Reading a designed interface, one question at a time

The target here is a CdiI immunity protein domain-containing protein from bacteria; proteins of this family protect a cell from the toxins that neighbouring bacteria deliver on contact. Its sequence, which may be one domain of the full protein, is MYKQVVYWVKNYGSSGAGDQRAVQDFMECETVEIVSSLKLELANIVQGNFDQENLDKLIGAKRRLRHDSYQEWAKLMLLWIASYKA

The binder is a small helical protein of 65 residues, and the starting design reads SPPPDNLSPREAAEARAARSPESRRLDRLIDILVLIFIRAVDRGDEELSREAPSGIAESVRRLQA

Computed backbone of the complex, before any changes:
């Protein structure tokens, strides 16, 4: 259901460097196909089309609590992705 | 030992540069659609916010085909 979000959190978002820097690393190291899948999953989260309890279980609740909602977190993620310059 | 999707930044950049013109066009379209979607959400444009993700999904599907 949230394969690319889980992948991003495990391989990039767990580094301790912060989510904005982790997005930059992700954009540098992944194919456009993987990036586009993450964009779509994040857009569905921004829209409210997600299971909060399942996301809490899969990635922990810290981002939801820090950003007041998964929707706000996902919006920031999409903005950081859109602002990335190679 | 890692699978092919474990690329270095240089290898990932080379793969992106080698992509077809249609794939690059779809990638740009997705970025535009995402920004339109985010602006719609921020403005409280509920109709556009509800509709835009389907366009994003279709463009992602075509990019990955």
């Amino acid at each position: 259901m949230y394969k690319q979000v889980v992948y991003w959190v495990k391989n990039y978002g767990s580094s301790g460097a912060g989510d904005q820097r982790a997005v930059q690393d992700f954009m540098e190291c992944e194919t456009v196909e993987i990036v586009s899948s993450l964009k779509l999953e994040l857009a569905n989260i921004v829209q409210g089309n997600f299971d909060q309890e399942n996301l809490d279980k899969l990635i922990g609740a810290k981002r939801r609590l820090r950003h007041d909602s998964y929707q706000e977190w996902a919006k920031l993620m999409l903005l950081w992705i859109a602002s990335y310059k190679a | 030992s890692p699978p092919p999707d474990n690329l270095s930044p240089r290898e990932a950049a080379e793969a992106r540069a080698a992509r077809s013109p249609e794939s690059r066009r779809l990638d740009r379209l997705i970025d535009i659609l995402v920004l339109i979607f985010i602006r719609a959400v921020d403005r409280g444009d509920e109709e556009l916010s509800r509709e835009a993700p389907s366009g994003i999904a279709e463009s992602v599907r075509r990019l990955q085909a």

Both the structures and the verdicts on binding in this text are computed: each complex is predicted, and binding is judged from how its interface scores, with nothing measured in a laboratory.

In the predicted complex, three binder helices lie against a mostly helical face of the target. On the first helix, Pro9 and Ala12 pack on the target's Cys29, and the side chain of Arg16 hydrogen-bonds to the backbone of the target's Met27. The second helix combines greasy and charged contacts. Val34, Leu35, Phe37, Ile38 and Val41 pack against the target, while Asp27 and Asp31 form salt bridges with its Lys39 and Asp42 forms one with its Lys75. On the third helix, Ile56, Ala57 and Val60 sit against the target's Leu40, Leu63 packs on its Val32 and Glu33, and Gln64 hydrogen-bonds around its Glu33, Ser36 and Ser37. This starting design is the first parent. A changed design replaces the parent only if it is predicted to bind better.

Take Arg16 to His together with Leu35 to Tyr. In the parent, Arg16 holds the backbone of the target's Met27 and Leu35 packs on the target's Ala82. Do these mutations improve, impair or maintain binding? They likely impair it, so the parent stays. Neither His16 nor Tyr35 keeps a steady contact with the target. Histidine is shorter than arginine, which may explain the lost hydrogen bond, but the two changes came together and their costs cannot be separated.

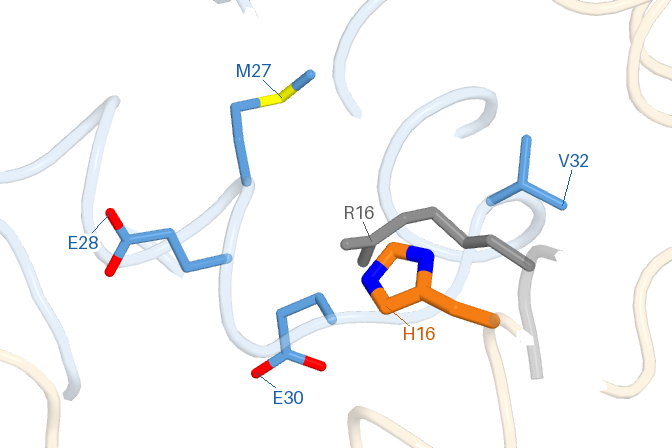
Close-up of Arg16 to His, with the old side chain in gray, the new one in orange and the target's Met27, Glu28, Glu30 and Val32 in blue. These views use one predicted model apiece and draw its polar contacts as dashes; only those that persist from model to model count as bonds in the text.

Now Leu35 changes to Gln, and its neighbour Ile38 to Leu. Leu35 packs on the target's Ala82, and Ile38 on the target's Lys75, Leu78 and Leu79. Where does this design land relative to the parent? Far below it, by prediction, and the parent is unchanged. The model no longer settles on a dependable placement for the binder, so there are no new contacts to read. Glutamine puts a polar group where a greasy side chain was packing, a plausible part of the trouble, though the change at Ile38 may share the blame.

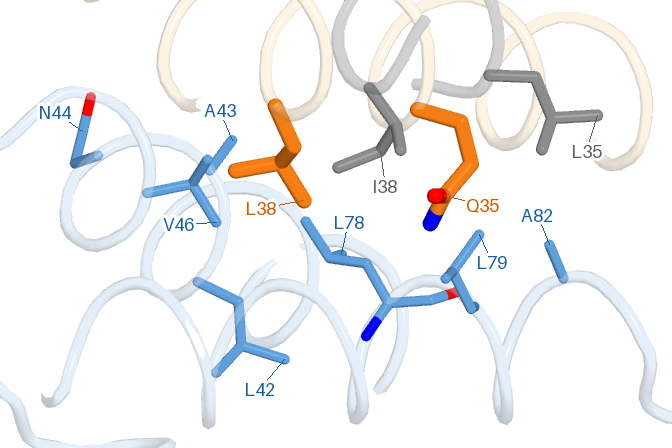
Close-up of Leu35 to Gln and Ile38 to Leu, laid onto the parent's pose, with the target's Ala43, Val46, Leu78, Leu79 and Ala82.

The next design carries Arg19 to Lys and Leu35 to Asp. Arg19 sits in the loop after the first helix and packs on the target's Val32; Leu35 again faces the target's Ala82. Are the mutations affinity-enhancing, affinity-reducing or neutral? Strongly affinity-reducing, the prediction says, and the parent carries on. The complex is not predicted with enough certainty to list contacts. Lysine keeps the positive charge of arginine, whereas aspartate brings a negative charge to a spot that was packing greasily, so Asp35 is the likelier problem. That remains an inference, since neither change was tried alone.

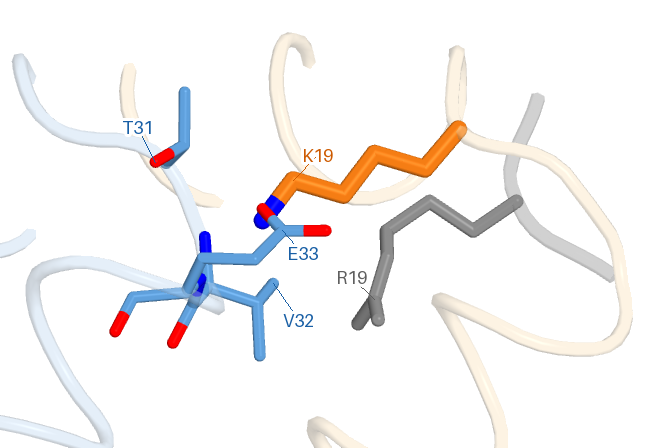
Close-up of Arg19 to Lys, laid onto the parent's pose, with the target's Thr31, Val32 and Glu33.

Consider Arg16 to His again, this time with Ala57 to Ile. Arg16 hydrogen-bonds to the backbone of the target's Met27, and Ala57, on the third helix, packs on the target's Leu40. What happens to the binding strength? It is predicted to fall sharply, and the parent holds its place. The model gives no trustworthy arrangement of the two proteins. Isoleucine is much bulkier than alanine and may crowd the space near Leu40, but the loss of Arg16 could contribute too.

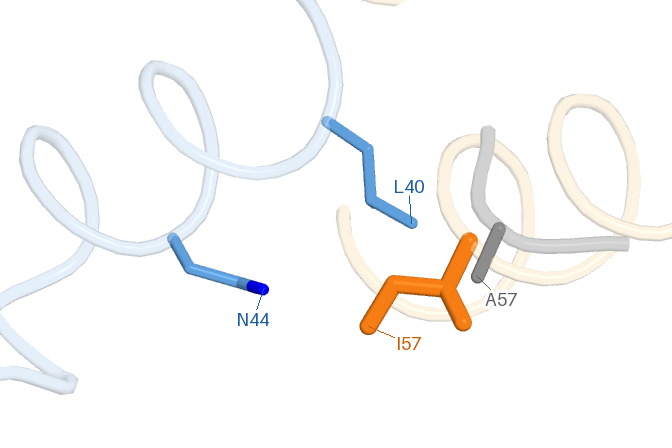
Close-up of Ala57 to Ile, laid onto the parent's pose, with the target's Leu40 and Asn44.

The next pair trims two side chains: Phe37 to Leu and Gln64 to Asn. Phe37 packs on the target's Ala43, Val46 and Gln47. Gln64 packs on the target's Glu33, and its side chain hydrogen-bonds to that residue's backbone and to Ser36 and Ser37. How does the binder now compare with the parent? It is predicted to bind much worse, so the parent is kept. No reliable pose comes back, and nothing can be said about what Leu37 or Asn64 touches. The contacts leave the cause open.

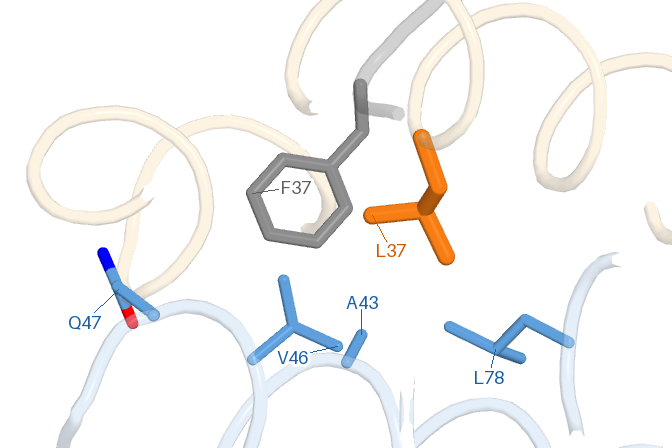
Close-up of Phe37 to Leu, laid onto the parent's pose, with the target's Ala43, Val46, Gln47 and Leu78.

What if Val34 becomes Ile and Asp42 becomes Asn? Val34 packs on the target's Leu78, and Asp42 makes a salt bridge with the target's Lys75. Would you expect binding to improve, suffer or hold steady? It likely holds about steady, and with no gain the parent remains. Ile34 still packs on Leu78 and adds the target's Lys39, while Asn42 keeps a hydrogen bond to Lys75. Elsewhere, the binder's Asp31 gains packing on the target's Ala82 and its Ile38 loses packing on Lys75. Asparagine has no charge but is still polar, which probably helps it stay paired with the lysine.

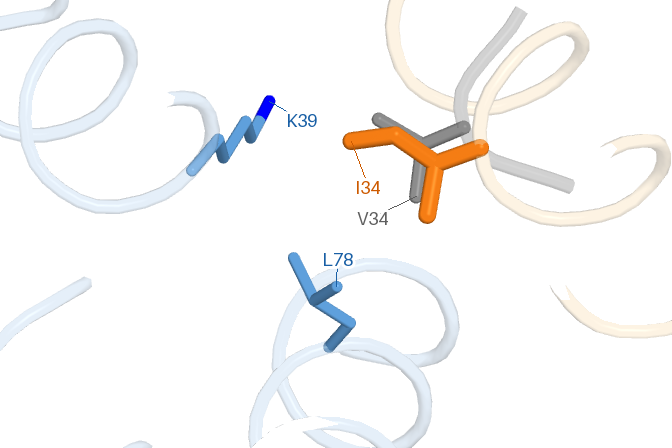
Close-up of Val34 to Ile, with the target's Lys39 and Leu78.

Asp31 to Gln and Leu63 to Tyr come next. Asp31 forms a salt bridge with the target's Lys39, and Leu63, near the end of the third helix, packs on the target's Val32 and Glu33. Does this design land above the parent, below it or level? Well below, according to the prediction, and the parent stands. The predicted complex is too uncertain to show what replaces the old contacts. Glutamine is neutral and cannot form the salt bridge with Lys39, a likely cost, though Tyr63 may add its own.

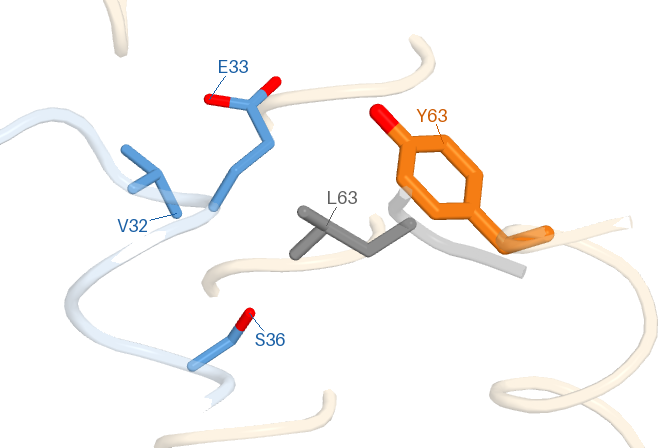
Close-up of Leu63 to Tyr, laid onto the parent's pose, with the target's Val32, Glu33 and Ser36.

In the following design, Arg16 becomes Glu and Val60 becomes Ile. Arg16 hydrogen-bonds to the backbone of the target's Met27; Val60 packs on the target's Ser36 and Leu40. Should this be classed as affinity-enhancing, affinity-reducing or neutral? As affinity-reducing by a wide margin, in the model's view, so the parent is not replaced. Here the contacts can be read. Ile60 packs on the same two target residues as before, but Glu16 has no steady contact. That points towards position 16, where a negative charge arrives close to the target's acidic Glu28 and Glu30, though the pair was not split.

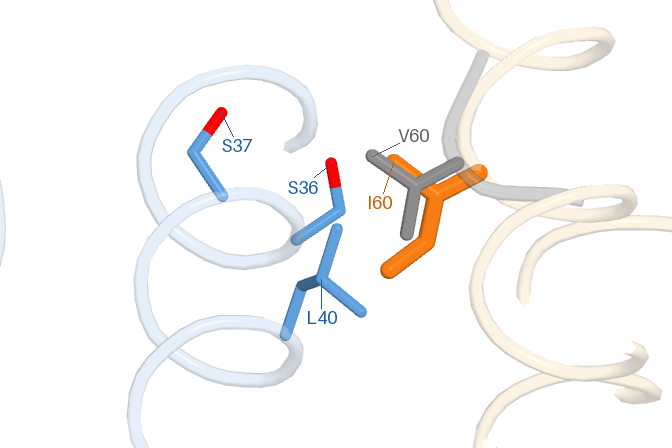
Close-up of Val60 to Ile, with the target's Ser36, Ser37 and Leu40.

Next, Leu7 changes to Met and Ile38 to Lys. Leu7, in the loop before the first helix, only grazes the target's Cys29 and Thr31. Ile38 packs on the target's Lys75, Leu78 and Leu79. What do the mutations do to binding strength? They are expected to lower it greatly, and the parent goes forward unchanged. The binder's position on the target is no longer predicted with confidence. Lys38 would put a positive charge beside Lys75 and among leucines, which probably makes it the more harmful change.

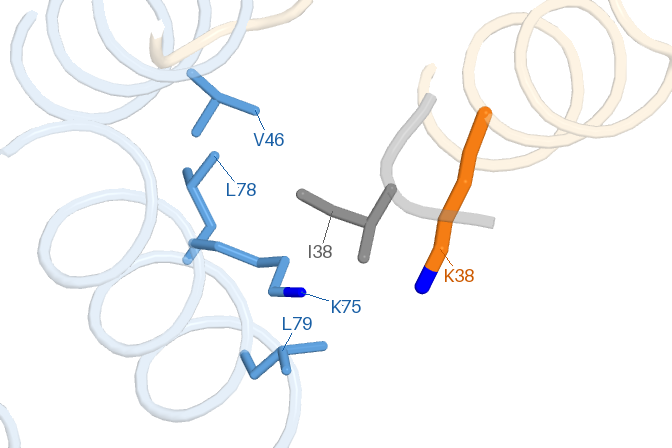
Close-up of Ile38 to Lys, laid onto the parent's pose, with the target's Val46, Lys75, Leu78 and Leu79.

Arg16 now becomes Met, and Ile56 becomes Lys. The first residue hydrogen-bonds to the backbone of the target's Met27; the second packs on the target's Leu40. With both in place, does the binder do better or worse than the parent, or just as well? Much worse, by prediction, and the parent stays. Once more the pose is too unsure for its contacts to be trusted. Methionine's side chain cannot supply the hydrogen bond that Arg16 made, a plausible loss, while a charged Lys56 facing Leu40 could be equally unwelcome.

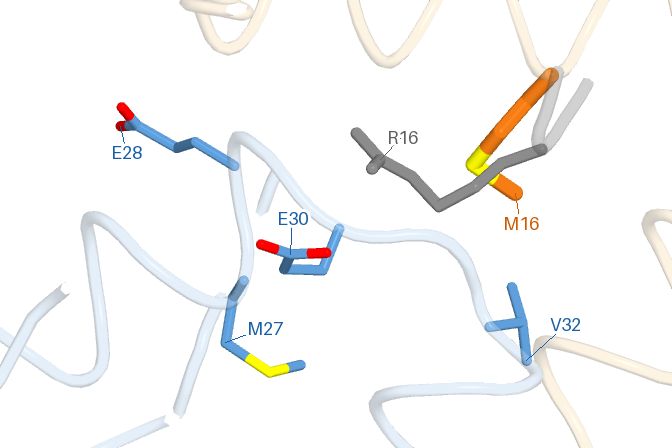
Close-up of Arg16 to Met, laid onto the parent's pose, with the target's Met27, Glu28, Glu30 and Val32.

Pro9 to Arg is paired with Ser49 to Ala. Pro9 packs on the target's Cys29 from the first helix, and Ser49, at the third, has only a marginal contact with the target's Gln47. Do the mutations improve, impair or maintain binding? They likely improve it, and this design becomes the new parent, carrying Arg9 and Ala49. Arg9 forms salt bridges with the target's Asp25 and Glu28 and packs on Glu28 and Cys29, while Ala49 touches Gln47 as lightly as serine did. The likely reason is a positive charge meeting two negative ones, although Ala49 was not tested apart.

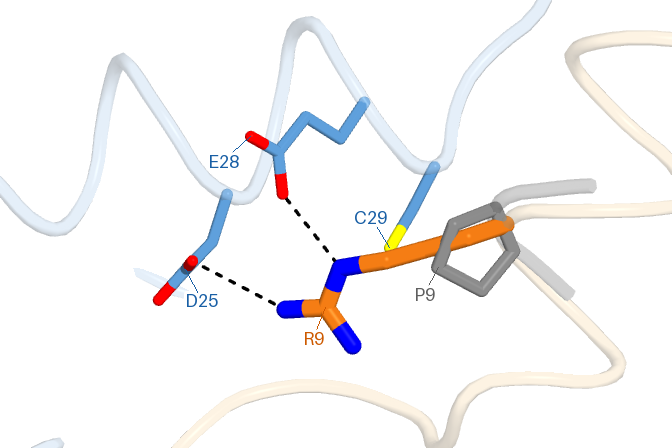
Close-up of Pro9 to Arg, with the target's Asp25, Glu28 and Cys29.

From this new parent, Ser1 changes to Pro and Val41 to Arg. Ser1 lightly touches the target's Ser15 from the flexible start of the chain, and Val41 packs on the target's Val46. Where does the design land? Below the parent, the prediction says, so the parent is retained. Pro1 has no steady contact. Arg41 still packs on Val46 and its side chain adds a hydrogen bond to that residue's backbone. The contacts alone do not explain the drop: an added hydrogen bond does not guarantee stronger predicted binding.

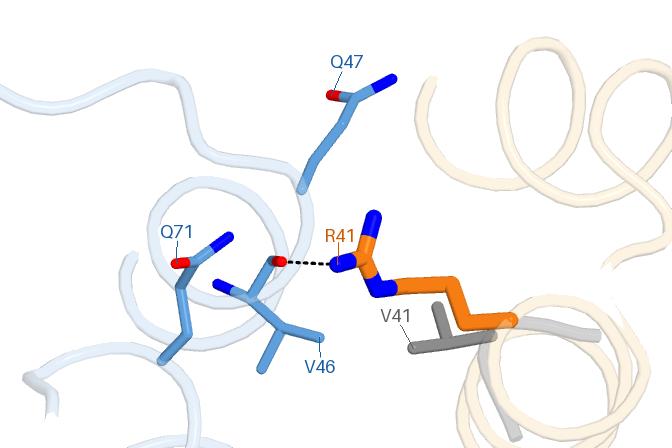
Close-up of Val41 to Arg, with the target's Val46, Gln47 and Gln71.

Arg19 to Gln and Pro53 to Leu follow. Arg19 packs on the target's Val32, and Pro53, on the third helix, packs on the target's Gln47. Are these mutations affinity-enhancing, affinity-reducing or neutral? Affinity-enhancing, by prediction, and the design becomes the parent, now with Arg9, Gln19, Ala49 and Leu53. Gln19 still packs on Val32. Leu53 packs on the target's Ala43, Asn44 and Gln47, even as the hydrogen bond from the backbone of the binder's Arg50 to Gln47 disappears. Leucine's longer greasy side chain probably accounts for the wider packing, but the gain belongs to the pair.

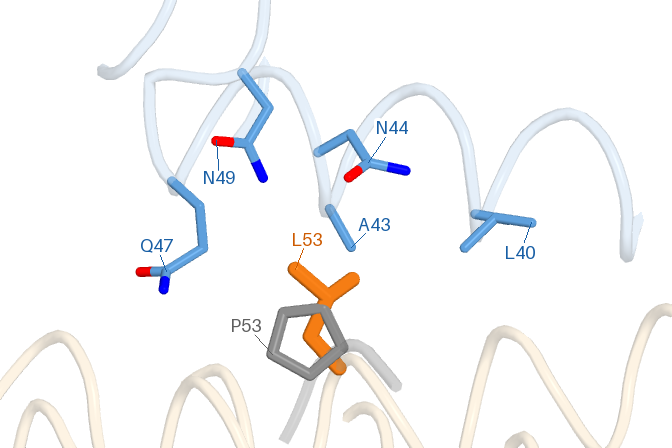
Close-up of Pro53 to Leu, with the target's Leu40, Ala43, Asn44, Gln47 and Asn49.

With that parent, Leu7 becomes His and Val34 becomes Arg. Leu7 only brushes the target's Cys29 and Thr31, while Val34 packs on the target's Lys39 and Leu78. What is the impact on binding strength? A large predicted decrease, which leaves the parent in place. The model cannot say with confidence where this binder sits. Arg34 would bring a positive charge up against Lys39, so repulsion is a reasonable suspicion, with His7 as a possible accomplice.

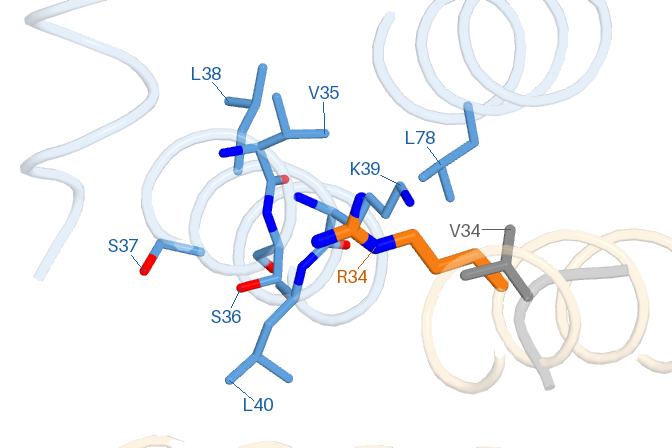
Close-up of Val34 to Arg, laid onto the parent's pose, with the target's Lys39, Leu40 and Leu78 among the residues drawn.

Phe37 to Leu and Gln64 to Asn return, now on the improved parent. Phe37 packs here on the target's Ala43, Val46, Gln47 and Leu78; Gln64 packs on Glu33 and hydrogen-bonds to its backbone and to Ser36 and Ser37. How does the binder compare this time? It is predicted to bind about as well as the parent, which stays. Leu37 keeps Ala43 and Val46, and Asn64 keeps its packing on Glu33 and a hydrogen bond to Ser36. The binder's Ile30 gains packing on the target's Lys39 and its Leu63 on Ser36, while Ile38 loses Leu78. The same pair looked very costly on the starting design, so its effect depends on the surrounding sequence; the contacts do not show why.

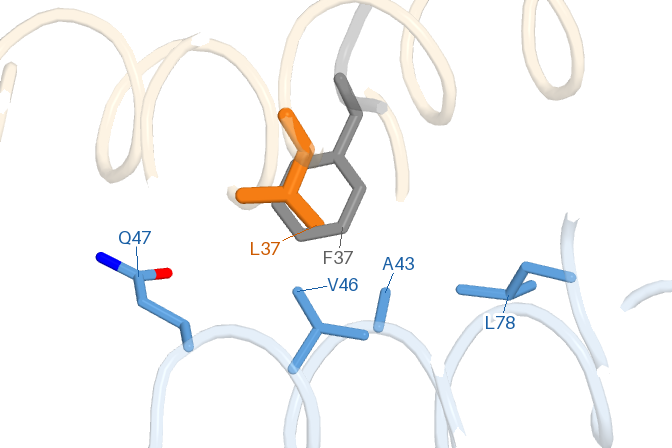
Close-up of Phe37 to Leu on the later parent, with the target's Ala43, Val46, Gln47 and Leu78.

A more polar pair is Phe37 to Asn with Ile56 to Thr. Phe37 packs on the target's Ala43, Val46, Gln47 and Leu78, and Ile56 on its Leu40. Is binding improved, impaired or maintained? Likely maintained, roughly, and the parent does not change. Asn37 hydrogen-bonds to the backbone of Ala43 and to Gln47, also packing on Gln47, while Thr56 still packs on Leu40. Around them, the binder's Ile30 packs on the target's Lys39, its Val41 packs on Gln47, and the backbone of its Ala49 hydrogen-bonds to Gln47. The new polar contacts may make up for the greasy ones given up.

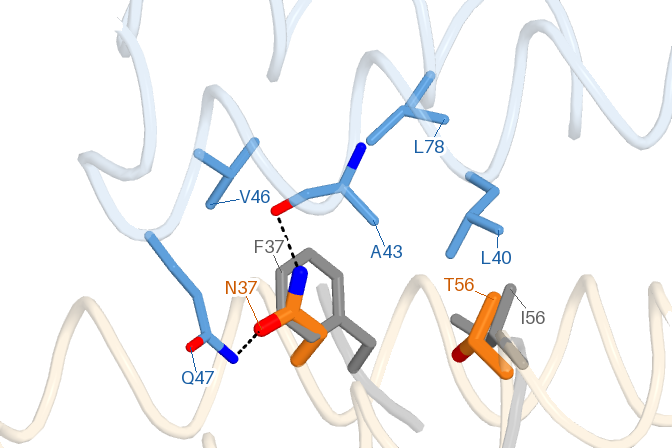
Close-up of Phe37 to Asn and Ile56 to Thr, with the target's Leu40, Ala43, Val46, Gln47 and Leu78.

Two larger rings come next: Leu53 to Phe and Ile56 to Tyr. Leu53 packs on the target's Ala43, Asn44 and Gln47, and Ile56 packs on its Leu40. Does the design rank above the parent, below it or beside it? Far below, in the prediction, and the parent is kept. No firm pose emerges, so the rings' contacts are unknown. Both new side chains are bigger than the old ones, and crowding between the third helix and the target is a fair guess.

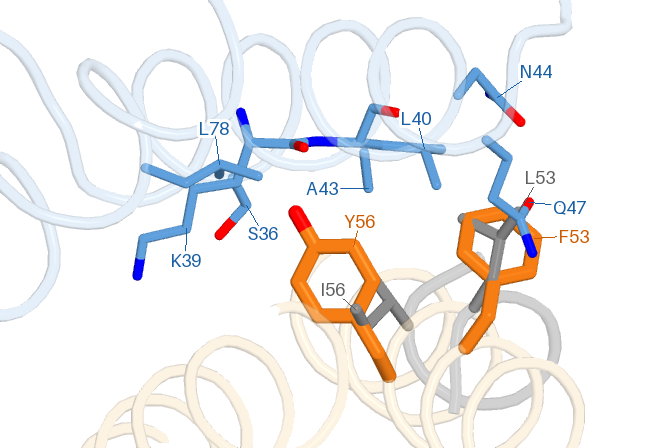
Close-up of Leu53 to Phe and Ile56 to Tyr, laid onto the parent's pose, with the target's Leu40, Ala43, Asn44 and Gln47 among the residues drawn.

Gln19 to Phe and Gln64 to Trp also add rings, nearer the edge of the contact area. Gln19 packs on the target's Val32; Gln64 packs on Glu33 and hydrogen-bonds to its backbone and to Ser36 and Ser37. Enhancing, reducing or neutral? Close to neutral, by prediction, so the parent remains. Phe19 still packs on Val32. Trp64 keeps the hydrogen bonds to the Glu33 backbone and to Ser37, loses the one to Ser36 and adds packing on Ile34, while the binder's Ala12 no longer packs on Cys29. Gains and losses may roughly cancel.

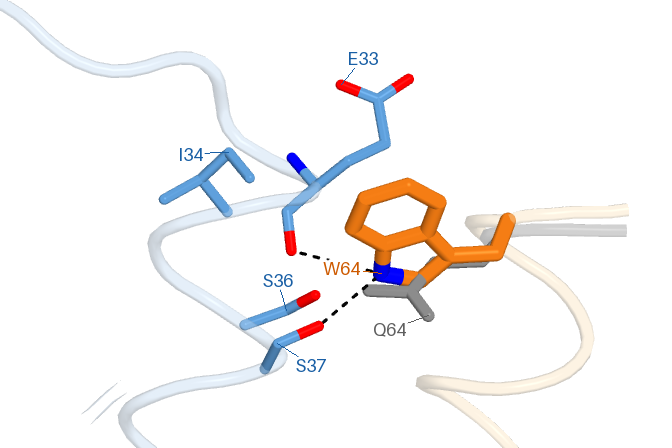
Close-up of Gln64 to Trp, with the target's Glu33, Ile34, Ser36 and Ser37.

The last design changes Leu35 to Ile and Leu63 to Ile. In this parent Leu35 only skims the target's Ala82, and Leu63 packs on the target's Val32 and Glu33. What becomes of the binding strength? It is predicted to be essentially unaffected, and the parent stays. Ile35 lightly meets Leu79 and Ala82, and Ile63 packs just where leucine did. Further off, the binder's Arg16 gains a hydrogen bond to the backbone of Glu28, and Gln19 gains packing on Thr31 and a hydrogen bond to the backbone of Val32; Arg9 loses its packing on Glu28, and Leu53 its packing on Asn44. Isoleucine and leucine are alike in size and greasiness, which fits the small effect.

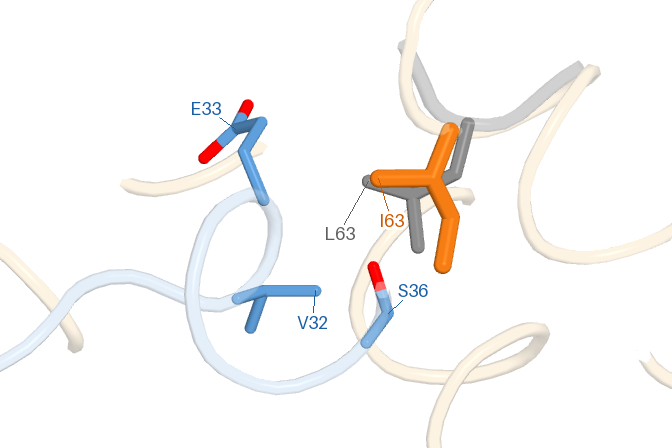
Close-up of Leu63 to Ile, with the target's Val32, Glu33 and Ser36.

The overall best is therefore the parent that carries Pro9 to Arg, Arg19 to Gln, Ser49 to Ala and Pro53 to Leu, predicted to bind better than the starting design. Its full sequence is SPPPDNLSRREAAEARAAQSPESRRLDRLIDILVLIFIRAVDRGDEELAREALSGIAESVRRLQA

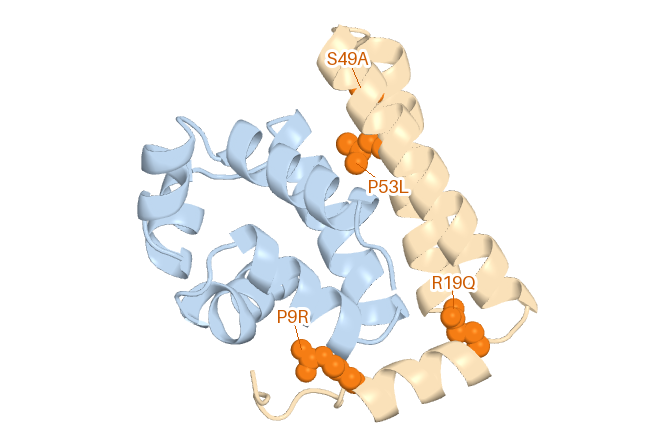
The whole final complex, with the target in pale blue, the binder in pale orange and the side chains that differ from the start shown as orange spheres.

What does this target want from a binder? The predictions favor matching its charges. Near its acidic Asp25 and Glu28, an arginine at position 9 fits well. Near its Lys39 and Lys75, the binder's acids at 27, 31 and 42 suit the site; asparagine at 42 looks acceptable, while the loss of Asp31 was seen only in a poor pair. Arg16 is worth keeping, since every design that replaced it, with His, Glu or Met, fell behind, though always alongside another change.

Along the middle of the second helix, the predictions favor greasy side chains at 34, 35 and 38, with Val or Ile at 34 and Leu or Ile at 35. Positive charges at 34 and 38, and polar or charged groups at 35, appeared only in designs that lost ground. Position 37 is more forgiving on the improved parent, where Leu and Asn both held level. Valine at 41 is the safer choice over arginine.

On the third helix, leucine at 53 suits the surface around the target's Ala43, Asn44 and Gln47. Facing Leu40, moderate size seems best: Ile or Thr at 56, alanine at 57, and Val at 60, with Ile there keeping the same contacts. Lysine or tyrosine at 56, phenylalanine at 53 and isoleucine at 57 are all under suspicion, none tested alone. Leu or Ile serves at 63, and position 64 accepts Gln, Asn or Trp on the improved parent. Most of these changes were made in pairs, so the advice is a guide to what the model prefers, and actual binding remains to be tested.